# Mutating a minibinder against a DUF488 domain-containing protein

The target is a DUF488 domain-containing protein from the Terrabacteria group.

Target sequence: MSILDVQTKRVYEPPGPEDGKRILVDRLWPRGPAKEKAHLDAWMREAAPSPQLCTWFSHKPERFQEFRISYLKELAENPIKHEHVEQLYREATKGRVTLLYAAKHPTCNHAVVLEEAIRNLRP

Starting binder sequence: MSREERNFREFRRLIEEGVREGKTEVLLMEFAADDAESYEMAIKAVDRLMEEYPDLFEQIYMEYDDDEELYYLYAELPER

Predicted complex (target, then binder):
């Protein structure tokens, strides 16, 4: 059984060597970080929630539990999203993966749900 | 003409005008946080710009303003 090393971090926090592989999981580039200063190893735009789910959620914490259920379903059933979950899982067994996101809420955001999907891929 | 086509043409026009005027950034669009159609049509227009005109701009990025509950879409323009 491999030890998974995955975490989430706001893209606006300073990068550091403790981040391991830095992977942006927002669909569009967030305003602020310049590409050359972001130190990204990858930008997995297609792993982000669907536009319909994002706009329904509208960053409202009271909708997070239903958002989580729906996004986990997208990650499991959409072939492109599922392939990204599998890739992230494999990387997380090799070293730390840091999922970067722009949303302000530290726990009610899609990166936390993506982390959950990665951890539960092979229970 | 579809909304995606209108957005694509308008975004391209705004970027081209901004470059001609020496701007470093232009606002492309703003829309309500719960407006799924606008979000989807904006993404499609951005994807087309990235595919067909990748050298016209440096980056297209989005900002969320939770006070106004609005998304803003911007293009960062190339240096001369």

All structures and outcomes here are computed rather than measured, so real binding may differ.

## D35E+Y74L

Is D35E+Y74L predicted to strengthen or weaken binding? It is predicted to weaken it. In the starting binder, loop residue Asp35 grazes target Thr55, and Tyr74 on strand 3 rests against target Arg31. The mutant cannot be placed reliably on the target. Losing the ring beside that arginine may matter, but the two mutations cannot be judged separately.

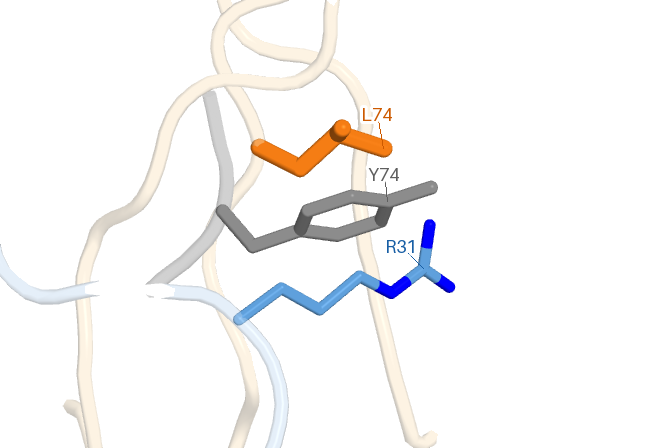
Y74L beside target Arg31, with the old side chain in gray, the new one in orange and the target in blue. Here and below, any dashes link polar atoms that lie close in one sampled model; a bond that most other predictions lack is treated as absent in the text.

## E40D

Does E40D enhance binding? No, predicted binding is essentially unaltered. Glu40 on binder helix 2 hydrogen-bonds to target Gln52, whereas the shorter aspartate only brushes target Pro51 and Gln52. That bond appears to contribute little.

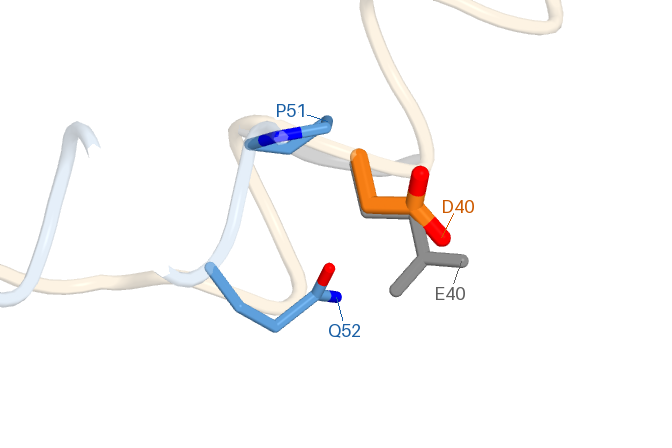
E40D with target Pro51 and Gln52.

## Y39M

Is predicted affinity lower or higher after Y39M? Neither; it stays about the same. On binder helix 2, methionine covers target Pro51 and Thr55 as tyrosine does, suggesting that the ring is dispensable. Binder Ile43 also reaches target Pro51, and binder Val46 meets target Leu28, without a net benefit.

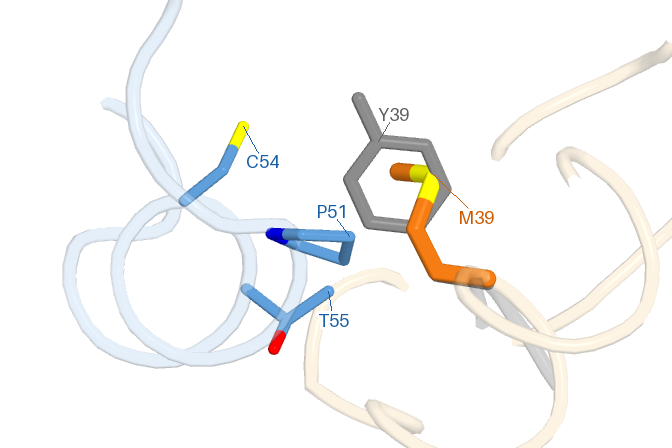
Y39M with target Pro51, Cys54 and Thr55.

## N7L

What should we expect from N7L? Binding is likely comparable to that of the starting design. Neither side chain at this position on binder helix 1 keeps a contact with the target, so the added hydrophobic surface has no evident partner there.

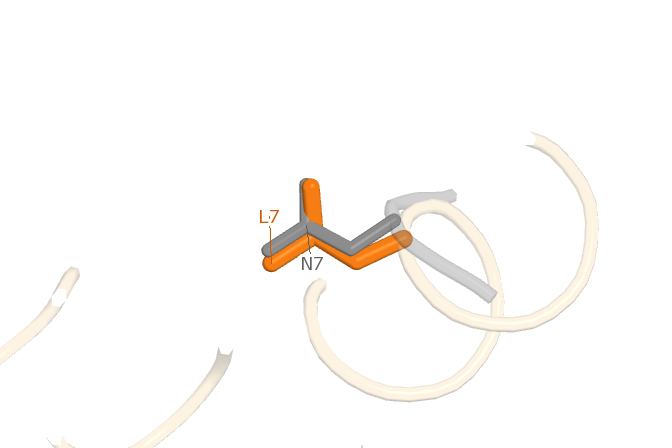
N7L, with no target residue near enough to draw.

## D47E+Y64N

Is D47E+Y64N going to bind worse? Yes, according to the prediction. Asp47 on binder helix 2 forms a salt bridge with target Arg45, and Tyr64 on binder strand 2 leans on target His59. Glutamate keeps the charge but lengthens its reach, while asparagine removes a ring. The mutant has no dependable bound arrangement, and either mutation could be responsible.

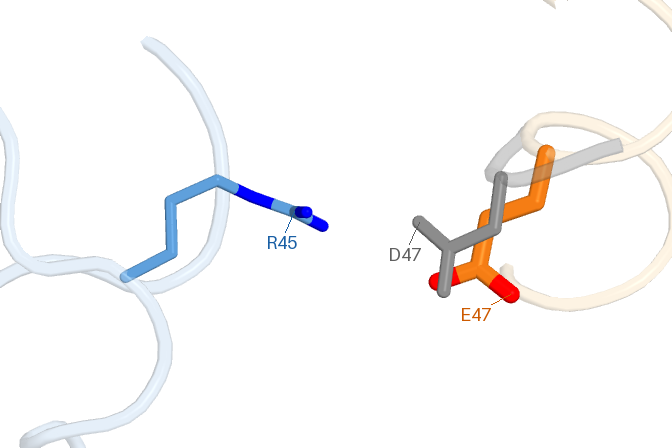
D47E with target Arg45.

## D66E+Y74K

Does D66E+Y74K improve recognition of the target? No, predicted recognition worsens. Binder loop residue Asp66 pairs with target Lys104, and binder Tyr74 lies against target Arg31. The new lysine might repel that arginine, but the mutant's placement is uncertain, and the longer acid could also contribute.

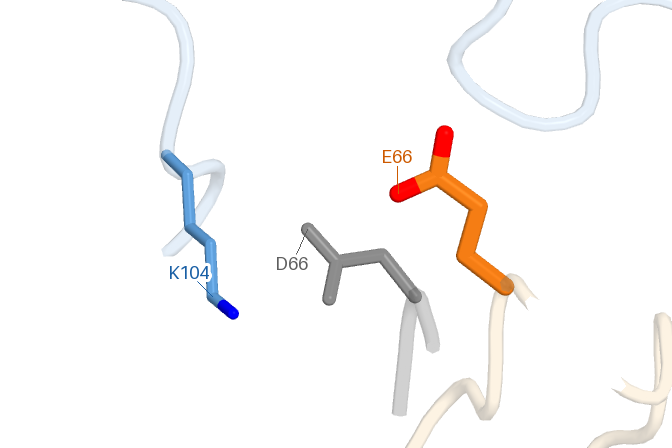
D66E with target Lys104.

## M62D

Should M62D strengthen or weaken binding? Neither; predicted binding holds about level. Met62 on binder strand 2 touches target Leu28 and makes backbone hydrogen bonds with target Trp29 and Arg31. Aspartate keeps the leucine contact but loses those bonds.

Elsewhere, binder Ala36, Tyr61 and Asp66 let go of target Thr55, Trp29 and Lys104, respectively, while binder Tyr64 and Tyr71 pick up target Ser58 and Thr55. These shifts do not readily explain the unchanged outcome.

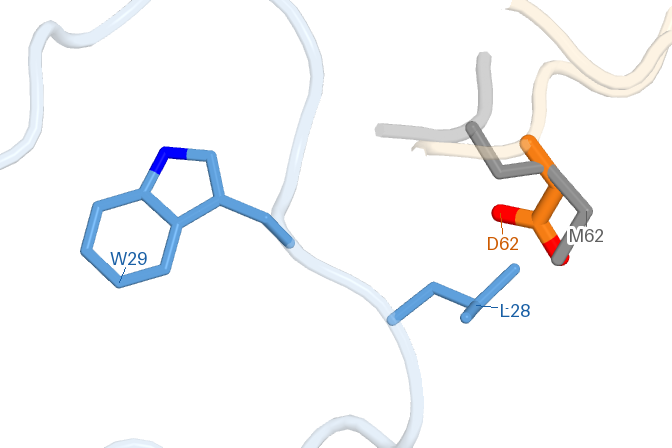
M62D with target Leu28 and Trp29.

## E10R+D34N

Is binding enhanced by E10R+D34N? No, the prediction hardly moves. Position 10 on binder helix 1 has no lasting target contact with either charge, and binder loop position 34 skims target Thr55 and Ser58 before and after. A new hydrogen bond from binder Tyr64 to the backbone of target Ser58 brings no evident advantage.

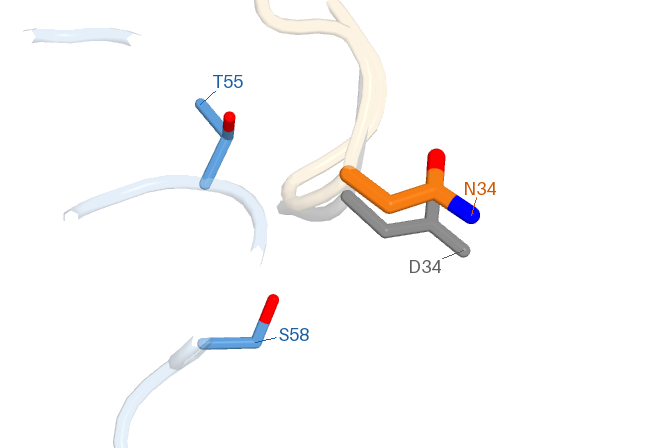
D34N with target Thr55 and Ser58.

## M62L

Is affinity lower or higher after M62L? It is predicted to be higher. Leucine preserves the contact with target Leu28 and the backbone bonds to target Trp29 and Arg31. Binder Ile43 now meets target Pro51, and binder Asp47 adds a salt bridge to target Arg27. The branched, less flexible leucine may help helix 2 settle against the target. M62L is carried forward in the best design so far.

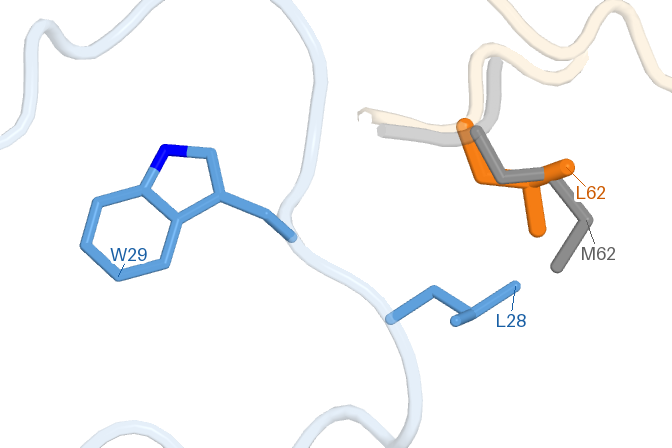
M62L with target Leu28 and Trp29.

## F57K

How should F57K compare with the best design so far? Binding is likely impaired. Binder loop residue Phe57 has no persistent target contact, whereas lysine reaches target Trp43. Binder Glu58 and Tyr61 gain contacts with target Trp29 and Lys35, respectively, but binder Tyr39 and Gln59 lose theirs with target Pro51 and Trp29. The phenylalanine may support the binder's own shape, which new contacts cannot necessarily replace.

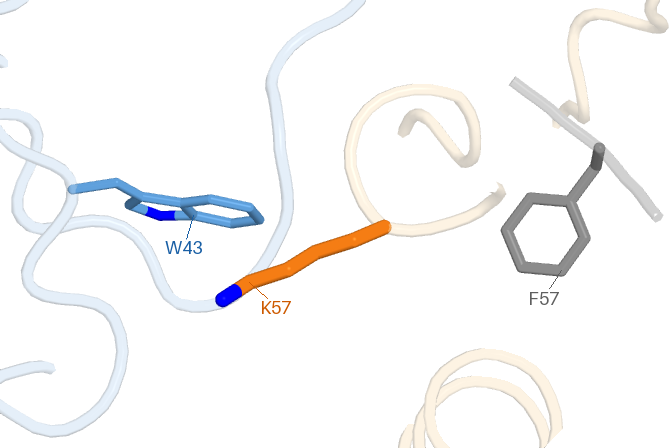
F57K with target Trp43, the old binder superimposed on the new pose.

## E25W

Will E25W bind worse? Yes, it is expected to. Glu25 on binder strand 1 forms a salt bridge with target Arg31, while the uncharged tryptophan finds no stable partner. Binder Asp47 also loses target Arg27, although binder Tyr61 gains target Pro30. Charge seems more useful here than bulk.

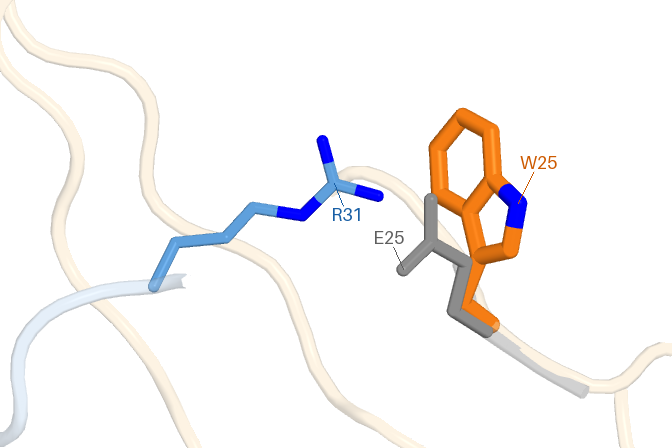
E25W with target Arg31.

## Y74W

Does Y74W confer better recognition? No, predicted recognition is unaffected. Tryptophan lies against target Arg31 just as tyrosine does. Flat aromatic rings often suit arginine's planar end, and either ring seems adequate. The binder keeps Tyr74.

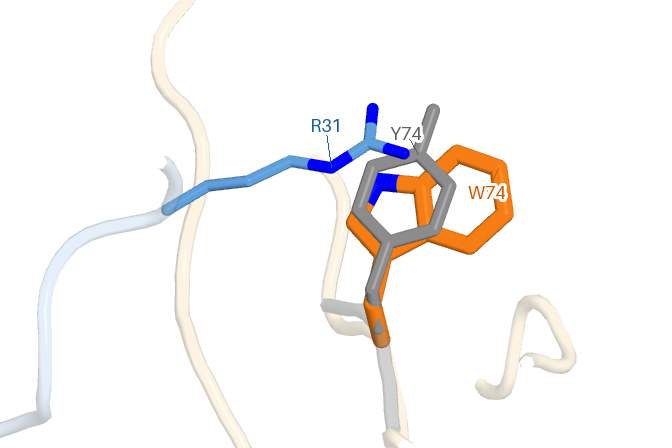
Y74W with target Arg31.

## Y64S

Is Y64S predicted to tighten or loosen binding? To loosen it. Binder Tyr64 rests on target His59, but the small serine holds no target contact. Hydrogen bonds from binder Tyr71 to target His59 and between the backbones of binder Leu62 and target Arg31 also disappear. Binder Met50 gains target Trp43, apparently too little to replace a ring that may steady its neighbors.

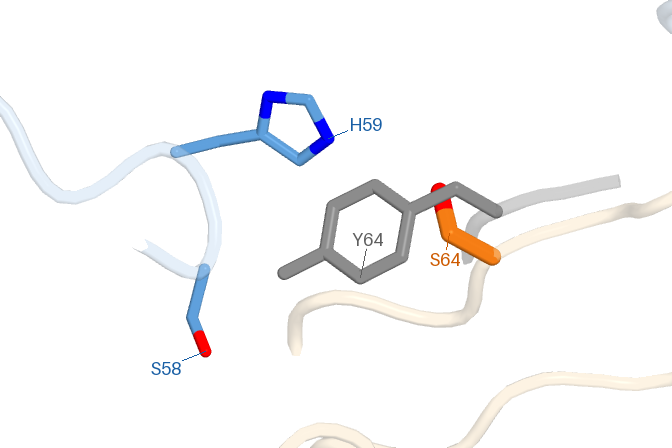
Y64S with target Ser58 and His59.

## Y39M+Y61D

Does Y39M+Y61D enhance binding? Yes, predicted binding is greatly enhanced. Binder Met39 retains target Pro51 and Thr55 while giving up Cys54. On binder strand 2, Asp61 keeps the tyrosine's contacts with target Trp29 and Arg31 and adds a salt bridge to that arginine. Glu76 on binder strand 3 now pairs with it too.

Since Y39M alone is neutral in the starting design, the added negative charge is the likelier cause. Both mutations join M62L in the best design so far.

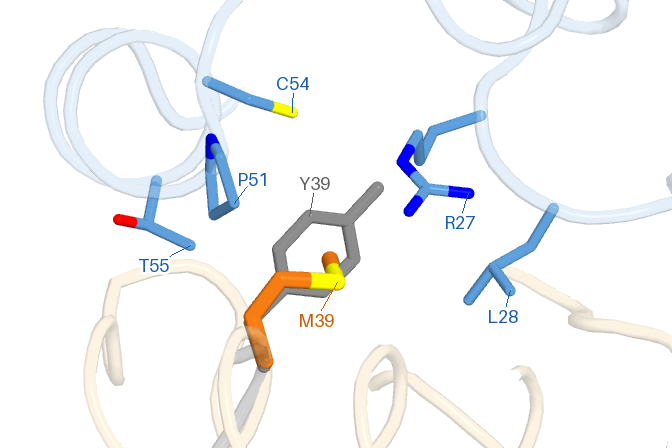
Y39M with target Arg27, Leu28, Pro51, Cys54 and Thr55.

## L62T+E76D

Is affinity lower or higher after L62T+E76D? It is computed to be lower. Binder Thr62 keeps the leucine's contacts and adds a hydrogen bond to the backbone of target Trp29, and binder Asp76 still pairs with target Arg31. On helix 2, binder Ala36 gains target Thr55, but binder Val46, Asp47 and Met50 lose target Leu28, Arg27 and Arg45, respectively. A less well seated helix may explain the decline, though neither mutation is isolated.

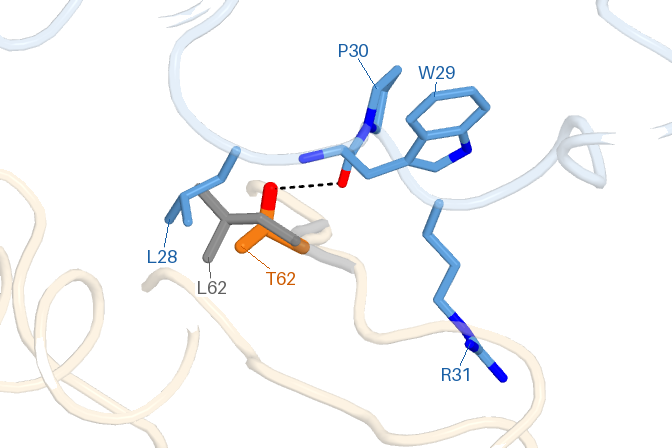
L62T with target Leu28, Trp29, Pro30 and Arg31.

## D61Y

What is expected of D61Y against the best design so far? Binding is likely to be severely impaired. The restored tyrosine still touches target Trp29 and Arg31, but the salt bridges from binder positions 61 and 76 to that arginine vanish. Because binder Met39 remains, this reversal ties the earlier gain to Asp61.

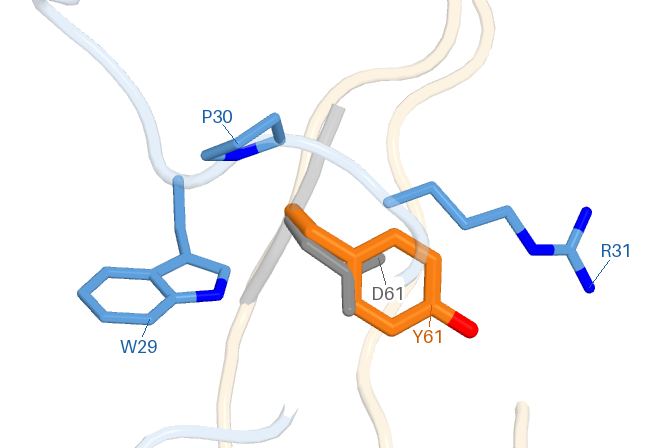
D61Y with target Trp29, Pro30 and Arg31.

## D61Y+E76D

Is D61Y+E76D going to bind worse? Yes, far worse in the prediction. Binder Tyr61 spreads over target Trp29, Pro30 and Arg31 without a salt bridge, and the shortened binder Asp76 falls out of contact. Binder Ala36 gains target Gln52, with no sign of rescue. Losing binder Asp61 is probably enough to explain this.

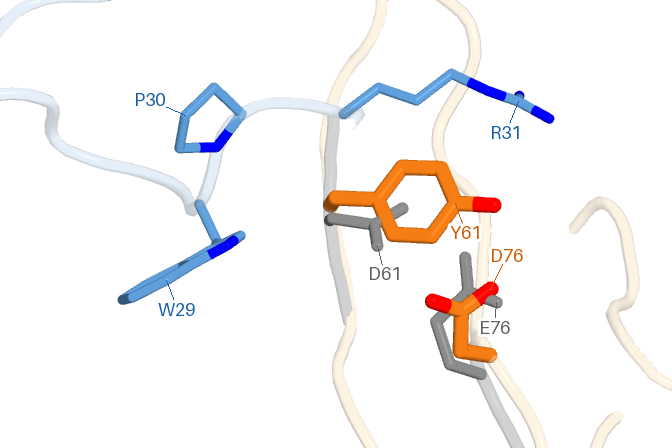
D61Y+E76D with target Trp29, Pro30 and Arg31.

## D47R+Y71S

Does D47R+Y71S improve recognition? No, predicted recognition worsens sharply, and no trustworthy complex emerges. Beforehand, binder Asp47 bridges target Arg27 and Arg45, and Tyr71 on binder strand 3 hydrogen-bonds to target His59. Arginine would put positive charge among positive charges, and serine may be too short to reach the histidine. Their separate costs are unknown.

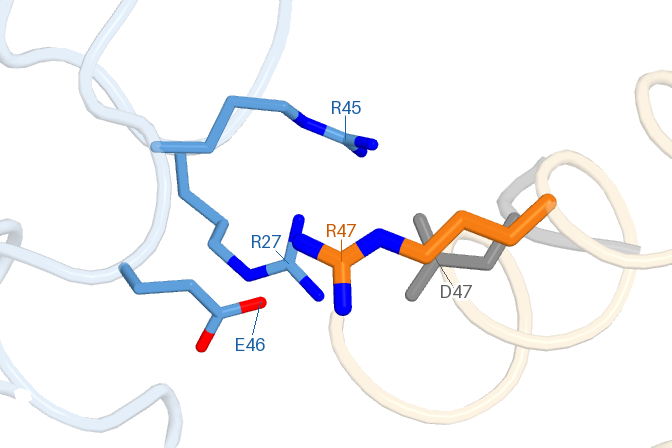
D47R with target Arg27, Arg45 and Glu46, the mutant superimposed on the earlier design's pose.

## Q59S

Is Q59S expected to strengthen or weaken binding? To weaken it. Gln59 on binder strand 2 lightly contacts target Trp29, Pro33 and Lys35. Serine gains a hydrogen bond to that lysine, but binder Asp61 loses its salt bridge to target Arg31, plausibly the more valuable interaction.

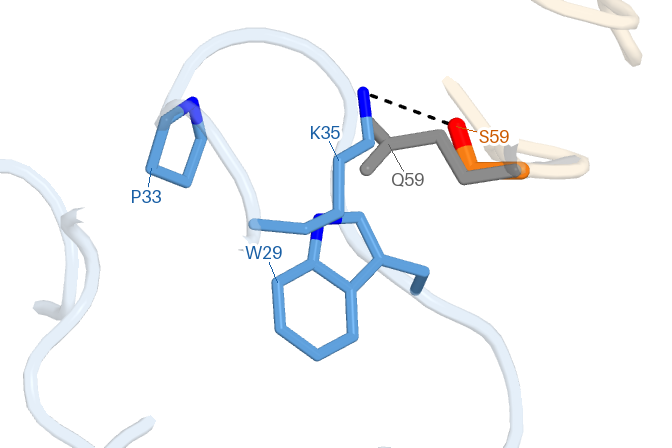
Q59S with target Trp29, Pro33 and Lys35.

## What this target wants from a binder

The best design overall carries Y39M+Y61D+M62L and is predicted to bind far better than the start, with a confidently modelled interface.

Final binder sequence: MSREERNFREFRRLIEEGVREGKTEVLLMEFAADDAESMEMAIKAVDRLMEEYPDLFEQIDLEYDDDEELYYLYAELPER

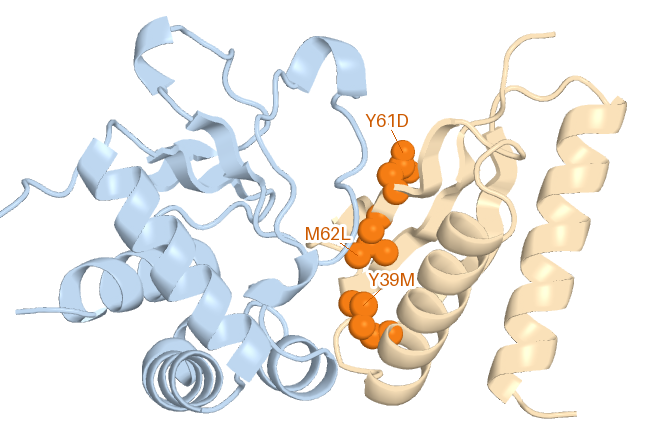
The final complex, with the target in pale blue, the binder in pale orange and the Y39M+Y61D+M62L side chains as orange spheres.

Above all, the predictions favor acidic side chains around target Arg31. Binder Asp61 has the clearest support, followed by Glu25, with Glu63 and Glu76 completing the cluster and either tyrosine or tryptophan serving at position 74. Charge pairing continues from binder Asp47 to target Arg27 and Arg45, and from binder Asp66 to target Lys104.

They also favor leucine at binder position 62, against target Leu28 where the backbones pair, and tyrosine at position 64, which joins binder Tyr71 at target His59. Binder helix 2 supplies nonpolar contacts through Met39, Ile43, Val46 and Met50, and positions 39 and 40 tolerate the alternatives tried.

The predictions argue against removing the acids at binder positions 25 and 61, shrinking binder Tyr64 or Gln59 to serine, and replacing binder Phe57 with lysine. Positive charge facing the target's arginines also looks unfavorable, though that evidence comes only from paired mutations. A new contact is seldom favored when it comes at the cost of the existing salt bridges or packing.